Editing a nanobody against a dinitrogenase iron-molybdenum cofactor biosynthesis domain

The surface covered by this nanobody (VHH) ran from a beta strand to a largely hydrophobic patch where a helix ends in a loop. It belongs to a dinitrogenase iron-molybdenum cofactor biosynthesis domain-containing protein from Bacillota. All structures and binding effects described here were computed, and none should be taken as a laboratory result.

Target sequence: MMRIAIPLADGDVAPHVGHCRSYLIADVEDGKVVHTEEVANPGHGPGGPPPVFLANQGVNLVLAWGIPQHARELFRRHGVEYIVGCHGEARRVLQDYLAGTLKLTDQGLEGDGCSCH

Starting nanobody: EVQLLESGGGEVQPGGSLRLSCAASGFTVSDYYMSWYRQAPGKQREWVSYIGIAGRTYYAESVKGRFTISRDNAKNTLYLQMSSLRAEDTAVYYCAKADYPLPGGRVNEANLVWGQGTLVTVKP

Structure prediction before any mutation:
Amino acid sequence: MMRIAIPLADGDVAPHVGHCRSYLIADVEDGKVVHTEEVANPGHGPGGPPPVFLANQGVNLVLAWGIPQHARELFRRHGVEYIVGCHGEARRVLQDYLAGTLKLTDQGLEGDGCSCH
Amino acid sequence: EVQLLESGGGEVQPGGSLRLSCAASGFTVSDYYMSWYRQAPGKQREWVSYIGIAGRTYYAESVKGRFTISRDNAKNTLYLQMSSLRAEDTAVYYCAKADYPLPGGRVNEANLVWGQGTLVTVKP
């Protein structure tokens, strides 16, 4: 089982992994979504910064548009994989990822893989 | 220019071990999803293993427990440690660079950068 998180902005992938009100959390088994839920972003709380919060939620992979360098380091430290440059409707991005047809924007890959922050 | 150069192949007896290397240039291996594929004579290329940017590793069922993927970021090099080799492991082994993993360890092959391969022969 894989647990995937996508930061949300009105149903779309939020531009910044930590600047969102909630995350779409999807449980995937054998390439298929078996459960989804929307989990509030606690912001600054006992769960720590967003990468630590997501790691503690059991998230294995984050599909995001932009991830700043300090968050990438925290994801790596906590064993969370991530994809930068995911853009558009979050559920469509999830389905395109699972189908192997997800296209990434250049904005998420410019320079060191993110130019948004 | 992005380049991948595999080495370490050779002949080995059943039950033996080999370590394959993939030296990368033109990019930093730790920034990408790196994988190994293999192609036996007359067969389609098949996925073997990948390592994610956070260090998570995934393996095809046929090699799980026998092969270990790793990388050395200081040398910009990907490795495949193979043990308990069998005749069915005979193939040309390729490393590949991808932008992201697919569920179950597959990568989008249309966007892969491939090396030239290194031959592993396990004697019958």
């Amino acid at each position: 089982m894989m647990r995937i998180a996508i930061p949300l902005a009105d149903g779309d992938v939020a531009p910044h992994v930590g600047h969102c009100r909630s995350y779409l959390i999807a449980d995937v088994e054998d390439g298929k979504v078996v459960h989804t839920e929307e989990v509030a972003n606690p912001g600054h709380g006992p769960g720590g910064p967003p990468p630590v919060f997501l790691a503690n939620q059991g998230v294995n992979l984050v599909l995001a548009w932009g991830i700043p360098q300090h968050a990438r380091e925290l994801f790596r430290r906590h064993g969370v994989e991530y994809i930068v440059g995911c853009h558009g409707e979050a559920r469509r991005v999830l389905q395109d990822y699972l189908a192997g047809t997800l296209k990434l924007t250049d904005q998420g890959l410019e320079g060191d893989g993110c130019s948004c922050h | 220019e992005v380049q991948l150069l595999e080495s370490g192949g050779g002949e080995v007896q059943p039950g033996g071990s080999l370590r394959l290397s993939c030296a990368a240039s033109g990019f930093t291996v730790s920034d990408y999803y790196m994988s190994w594929y293999r192609q036996a004579p007359g067969k389609q290329r098949e996925w073997v293993s990948y390592i994610g940017i956070a260090g998570r590793t995934y393996y095809a069922e046929s090699v799980k427990g026998r092969f270990t993927i790793s990388r050395d970021n200081a040398k910009n090099t990907l490795y495949l440690q193979m043990s308990s080799l069998r005749a069915e492991d005979t193939a040309v082994y390729y490393c590949a660079k991808a932008d992201y993993p697919l569920p179950g360890g597959r990568v989008n092959e249309a966007n892969l950068v491939w090396g030239q391969g290194t031959l592993v022969t396990v004697k019958p």

Numbering is sequential along each chain and follows no antibody scheme. In the starting model, binder CDR2 residues I53 to R56 hydrogen-bonded through their backbone to target E81, on the strand. From CDR1, Y33 reached the same strand and D31 formed a salt bridge with target R76. CDR3 lay over the patch around target I83, Y97 and L104. Each variant was built on the current lead, which at first was this starting design.

1. P103A was predicted to weaken binding. The CDR3 proline had rested against target Y97 and L98, and with alanine the nanobody could not be placed with confidence. Proline both restricts a loop's backbone and offers a nonpolar ring, so losing either property may have mattered. The edit was dropped.

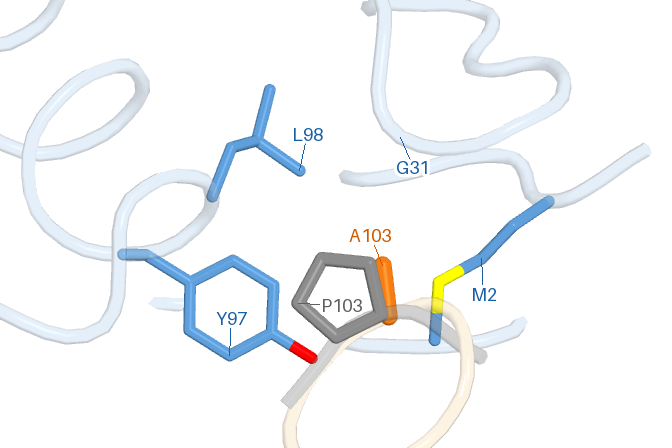
P103A near target M2, Y97 and L98, with the old side chain in gray, the new one in orange and target residues in blue. Each close-up shows one of several predicted models, with close polar atoms joined by dashes; the text goes by what most predictions agree on, which may be fewer bonds.

2. A54N, in CDR2, gave a much poorer predicted binder and was discarded. Alanine had fitted against target G79, V80 and E81 while its backbone bonded to E81. No reliable arrangement emerged for asparagine, but a larger, polar group plausibly interfered with that close approach.

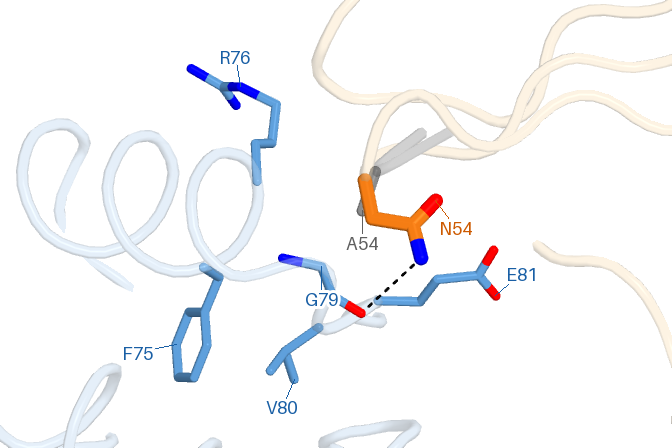
A54N beside target G79, V80 and E81.

3. Y33E was expected to hurt badly and was not kept. The CDR1 tyrosine had leaned on target E81 and hydrogen-bonded both to it and to the backbone of target Y82. The variant's binding geometry was uncertain. Glutamate removed the ring and would have put a negative charge beside another, a likely source of repulsion.

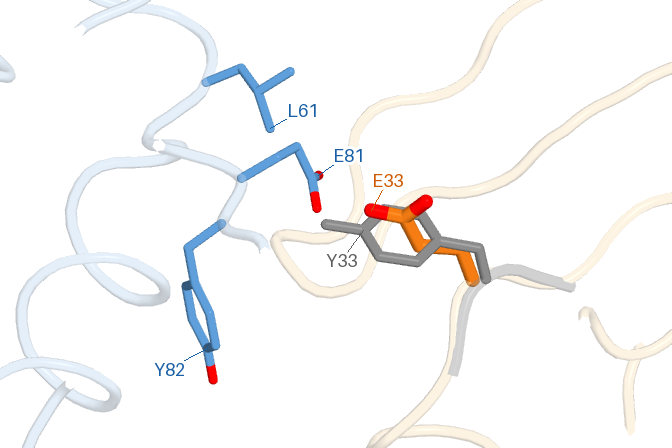
Y33E, laid onto the earlier design's pose, with target L61, E81 and Y82.

4. Y33K put the opposite charge there and was predicted to be damaging, so tyrosine stayed. Lysine could in principle pair with target E81, yet no convincing complex was found. Charge complementarity apparently could not replace the tyrosine's ring and hydroxyl.

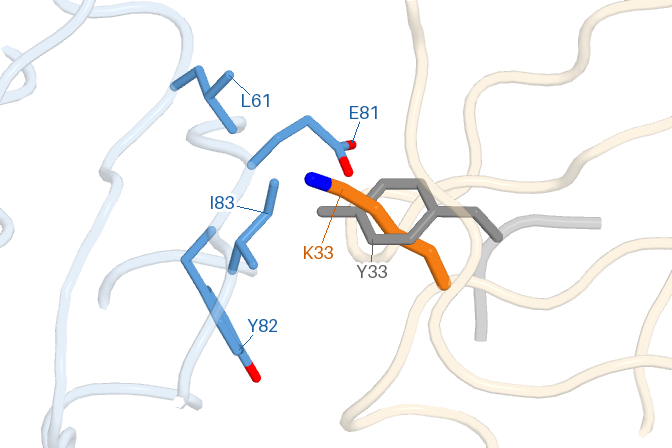
Y33K with target L61, E81, Y82 and I83.

5. With A54Y, the nanobody was a poorer predicted binder, and the current lead stood. The model did not settle where the tyrosine would lie. Alanine's methyl group had sat close against target G79 to E81, which suggests little room for an aromatic ring.

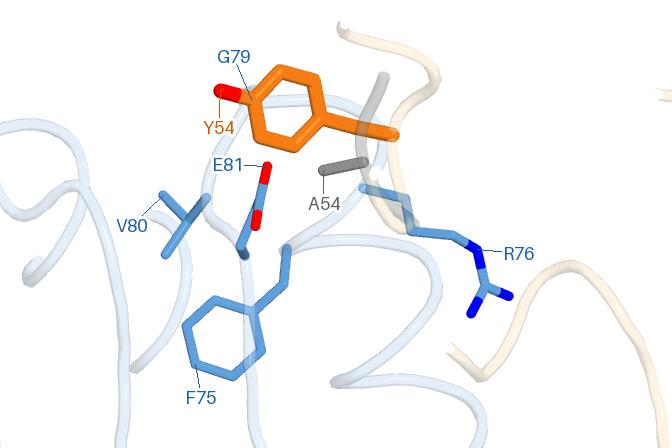
A54Y among target F75, R76, G79, V80 and E81.

6. A54F was predicted to weaken binding sharply and was rejected. Again there was no trustworthy placement from which to read new contacts. Extra hydrophobic surface is useful only where it fits, and crowding near target V80 seems likely. Why phenylalanine fared worse than tyrosine remained unexplained.

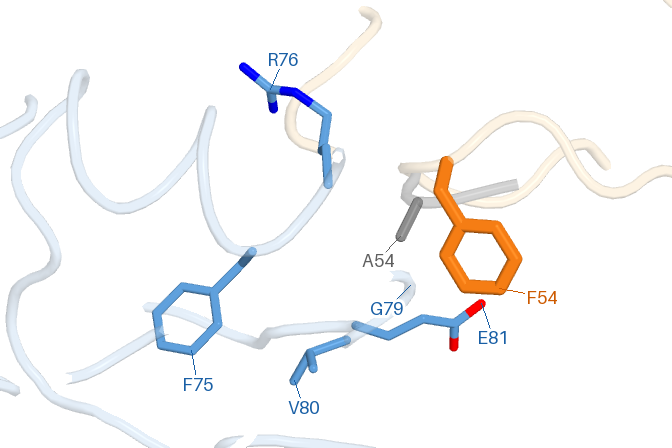
A54F with target F75, R76 and G79 to E81.

7. Y100N, in CDR3, was predicted to be highly damaging and was set aside. The tyrosine had nestled among target I83, Y97, L102 and L104, with a hydrogen bond to the backbone of target L102. The asparagine variant could not be positioned reliably. Its short, polar side chain was probably a poor match for such nonpolar surroundings.

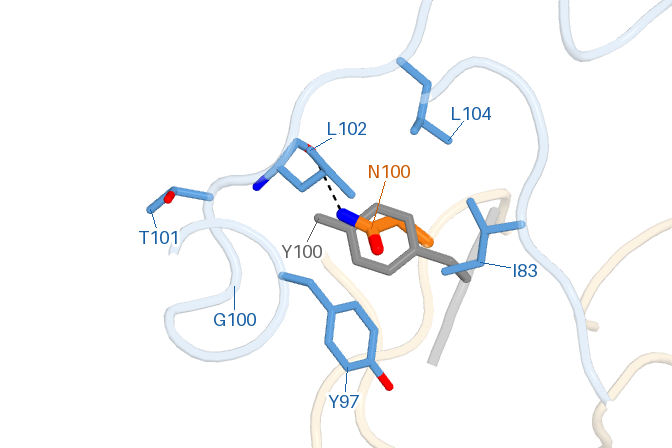
Y100N among target I83, Y97, L102 and L104.

8. A54R was expected to hurt greatly, and alanine was retained. Despite the nearby acid of target E81, arginine yielded no dependable binding arrangement. Polar, aromatic and charged replacements had now all lost to alanine. Each was larger, so size was the simplest shared explanation.

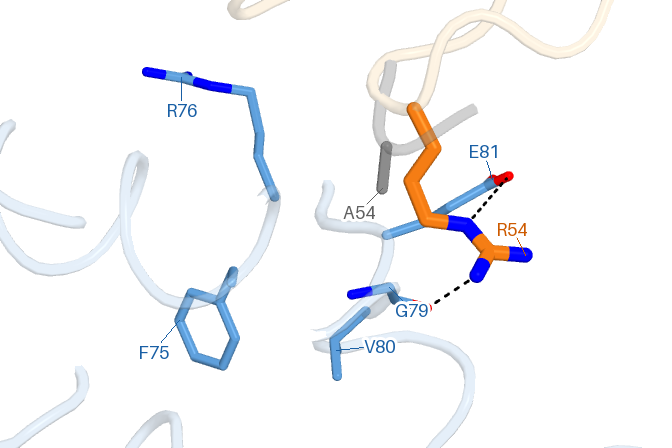
A54R near target R76, G79, V80 and E81.

9. Y100T made a poorer predicted binder and was not carried forward. Its contacts could not be assigned with confidence. Threonine has a hydroxyl too, but holds it close to the main chain, so it probably could neither reach the backbone of target L102 nor cover the surrounding patch.

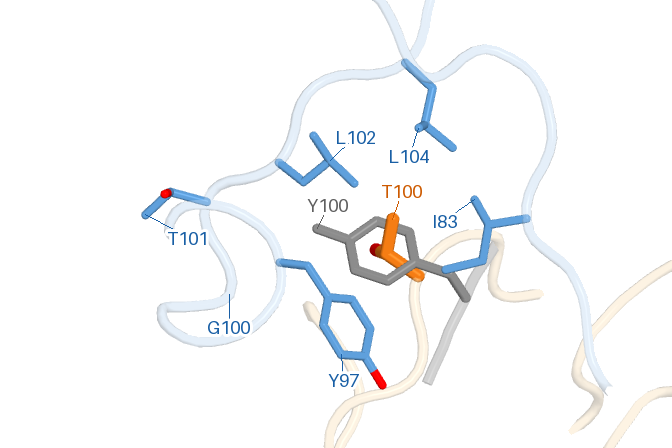
Y100T with target I83, Y97, L102 and L104.

10. Y100L was predicted to weaken binding severely, leaving the starting design as the current lead. Leucine is hydrophobic, like the target residues around the original ring, but it too gave no well-defined complex. Taken with asparagine and threonine, this suggested that the site rewards tyrosine's combination of reach, flat surface and hydrogen bonding.

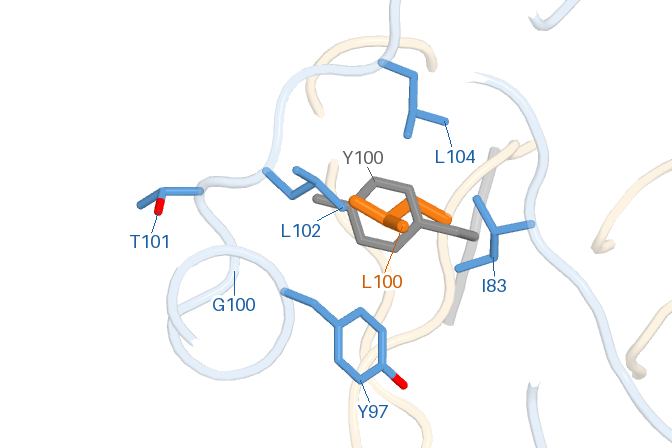
Y100L beside target I83, Y97, L102 and L104.

11. G52A, in CDR2, was predicted to be tolerated, with no real gain, and was not adopted. Both glycine and alanine only grazed target E81. Elsewhere, binder D31 gained packing and a salt bridge with target R72 and a hydrogen bond to target Y82. Binder Y33 and A54 stopped packing against E81, and Y33 lost its bond to the Y82 backbone. These changes may have roughly cancelled.

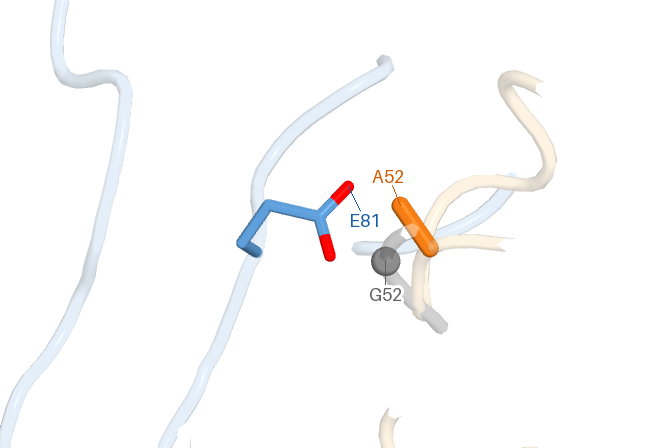
G52A next to target E81.

12. I53V was predicted to strengthen binding, and this variant became the current lead. Like isoleucine, the CDR2 valine lay against target Y82 and hydrogen-bonded through its backbone to target E81, but it also packed against E81. Valine is similarly branched and one carbon smaller, which may have let the loop sit more snugly on the strand.

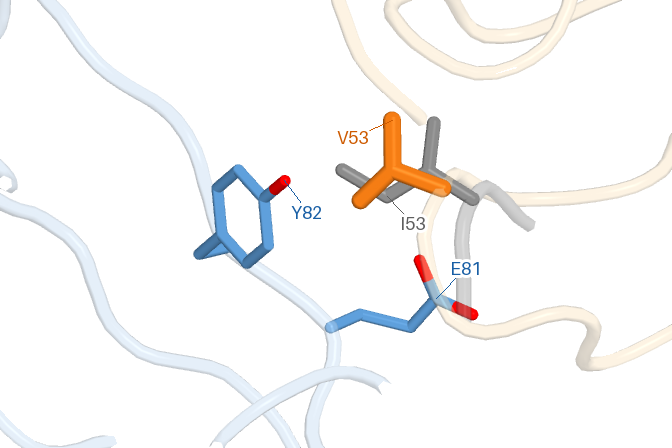
I53V with target E81 and Y82.

13. R56K was expected to help, and it joined I53V in the current lead. The CDR2 lysine kept the backbone hydrogen bond to target E81 but lost arginine's packing there, while binder D31 gained a salt bridge with target R72. The edit preserved the positive charge on a slimmer side chain. The local contacts did not explain the gain, although the new salt bridge may have contributed.

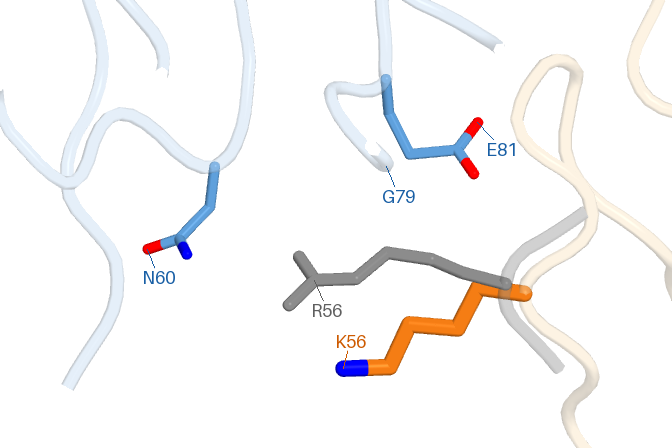
R56K near target N60, G79 and E81.

14. P101M, in CDR3, was predicted to be advantageous, making I53V+R56K+P101M the current lead. Methionine kept the backbone hydrogen bond to target Y97 and gave up proline's contact with target I83. In CDR2, A54 now touched target R76, K56 touched target G79, and the G55 backbone picked up a bond to target E81, as seen at the start. Binder D31 lost its salt bridge to R72, and binder Y33 lost its hydrogen bond and packing with E81. Since methionine added no contact of its own, releasing proline's backbone constraint may have let the nanobody settle differently.

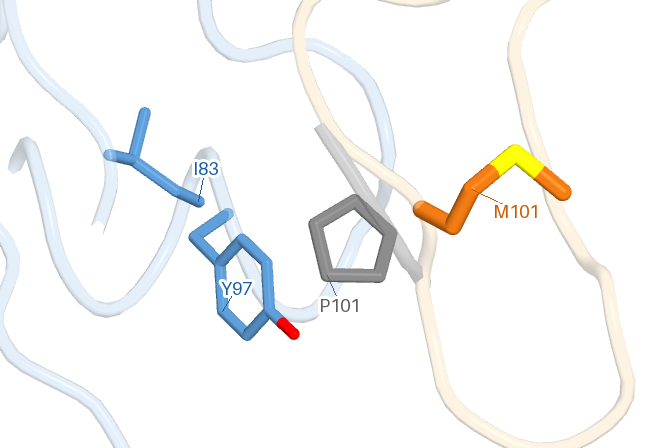
P101M beside target I83 and Y97.

15. V53I restored the original residue and gave a far poorer predicted binder, so valine stayed. Isoleucine kept the backbone bond to target E81 and the contact with target Y82, but packed against target R76 in place of E81. Binder A54 lost its own contact with R76, G55 its bond to E81, and Y33 its bond to the Y82 backbone. A hydrogen bond from Y33 to E81 and contact between binder P103 and target Y97 did not compensate. The extra carbon seemed to disturb the seating of CDR2, consistent with variant 12.

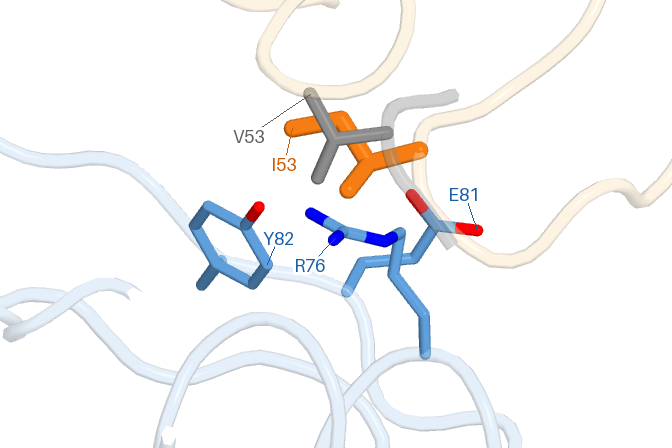
V53I with target R76, E81 and Y82.

16. P103T was predicted to be very damaging and was dropped. In the current lead, this proline rested on target M2, which threonine hardly reached. Binder Y33 regained a hydrogen bond to target E81 without rescuing the variant. Alanine had also lost here, when the proline faced target Y97 and L98, so the ring's shape and stiffness may matter more than its exact partner.

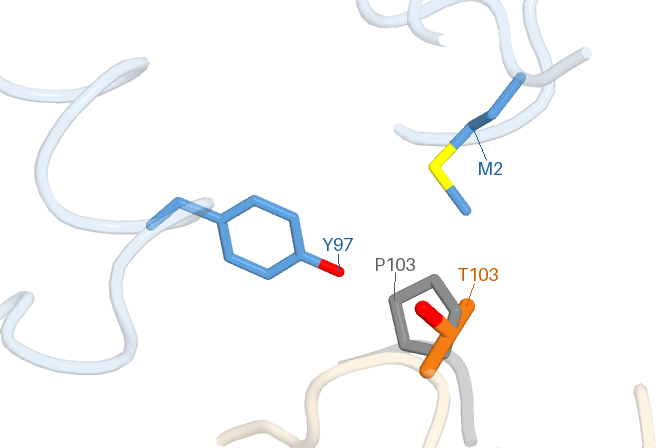
P103T near target M2 and Y97.

17. Y33H was expected to hurt substantially and was not kept. In the current lead, the tyrosine bonded to the backbone of target Y82 and lay against target I83, whereas histidine only brushed E81, Y82 and I83. The smaller ring probably fell short of the strand. Like glutamate and lysine, histidine lacks a hydroxyl held at the end of a long, rigid side chain.

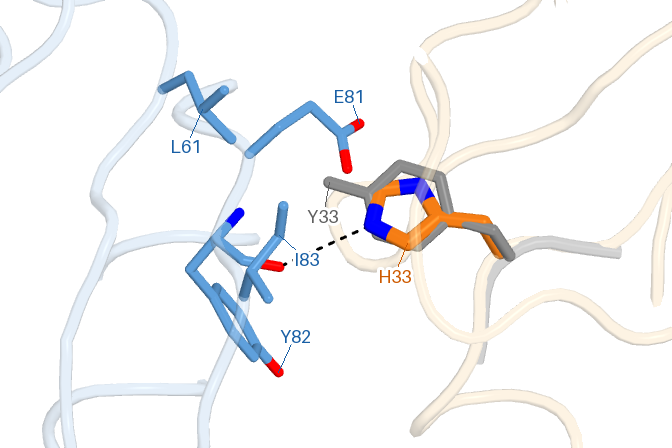
Y33H with target L61, E81, Y82 and I83.

18. K56R, a return to the starting residue, was predicted to leave binding about the same, and lysine was retained. Both residues packed against target E81 and bonded to it through their backbone. Arginine exchanged lysine's packing on target G79 for a hydrogen bond to that residue's backbone, apparently an even trade. Lysine's advantage in variant 13 may therefore have depended on the arrangement before P101M.

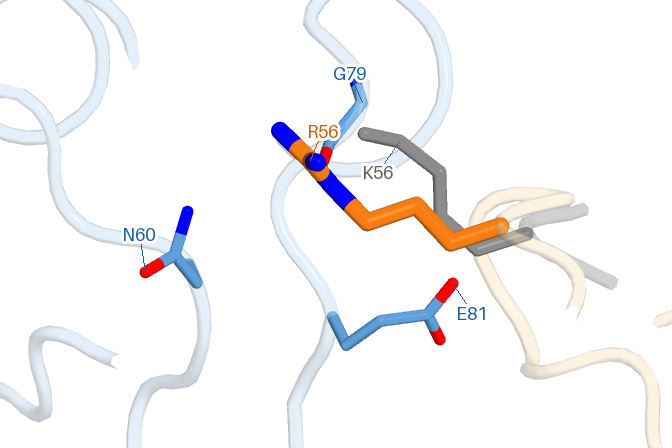
K56R beside target N60, G79 and E81.

The best design overall was I53V+R56K+P101M. It was a far better predicted binder than the starting nanobody, although its interface was modelled with only moderate confidence.

Final nanobody: EVQLLESGGGEVQPGGSLRLSCAASGFTVSDYYMSWYRQAPGKQREWVSYIGVAGKTYYAESVKGRFTISRDNAKNTLYLQMSSLRAEDTAVYYCAKADYMLPGGRVNEANLVWGQGTLVTVKP

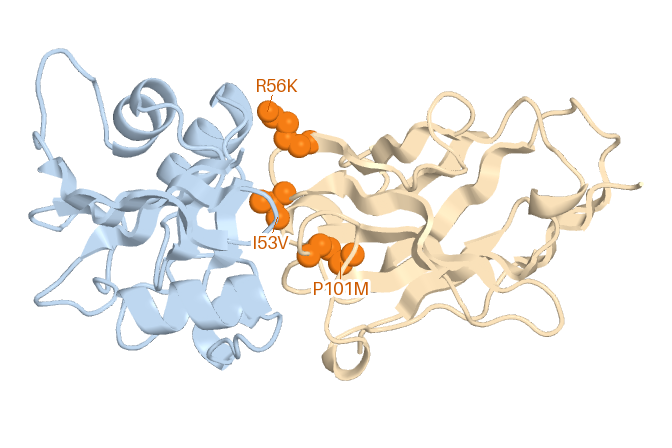
The whole final complex, with the target in pale blue, the binder in pale orange and the side chains changed by I53V+R56K+P101M as orange spheres.

Against this target, the predictions favored a binder whose CDR2 backbone, from position 53 to 56, lies close enough to hydrogen-bond with target E81. That meant compact side chains: valine in preference to isoleucine at 53, and alanine at 54, where every larger residue tried was expected to hurt. Binder position 52 accepted glycine or alanine, and 56 accepted lysine or arginine in the final setting.

They also favored tyrosine at binder positions 33 and 100, each combining ring packing with a hydrogen bond to the target backbone. Y33 met the strand at target Y82 and I83, while Y100 covered target I83, Y97, L102 and L104. The CDR3 prolines needed separate judgments, with methionine preferred at 101 and proline best kept at 103. The edits to avoid, on these predictions, were added bulk at 53 or 54, smaller or charged substitutes for the tyrosines, and loss of the ring at 103.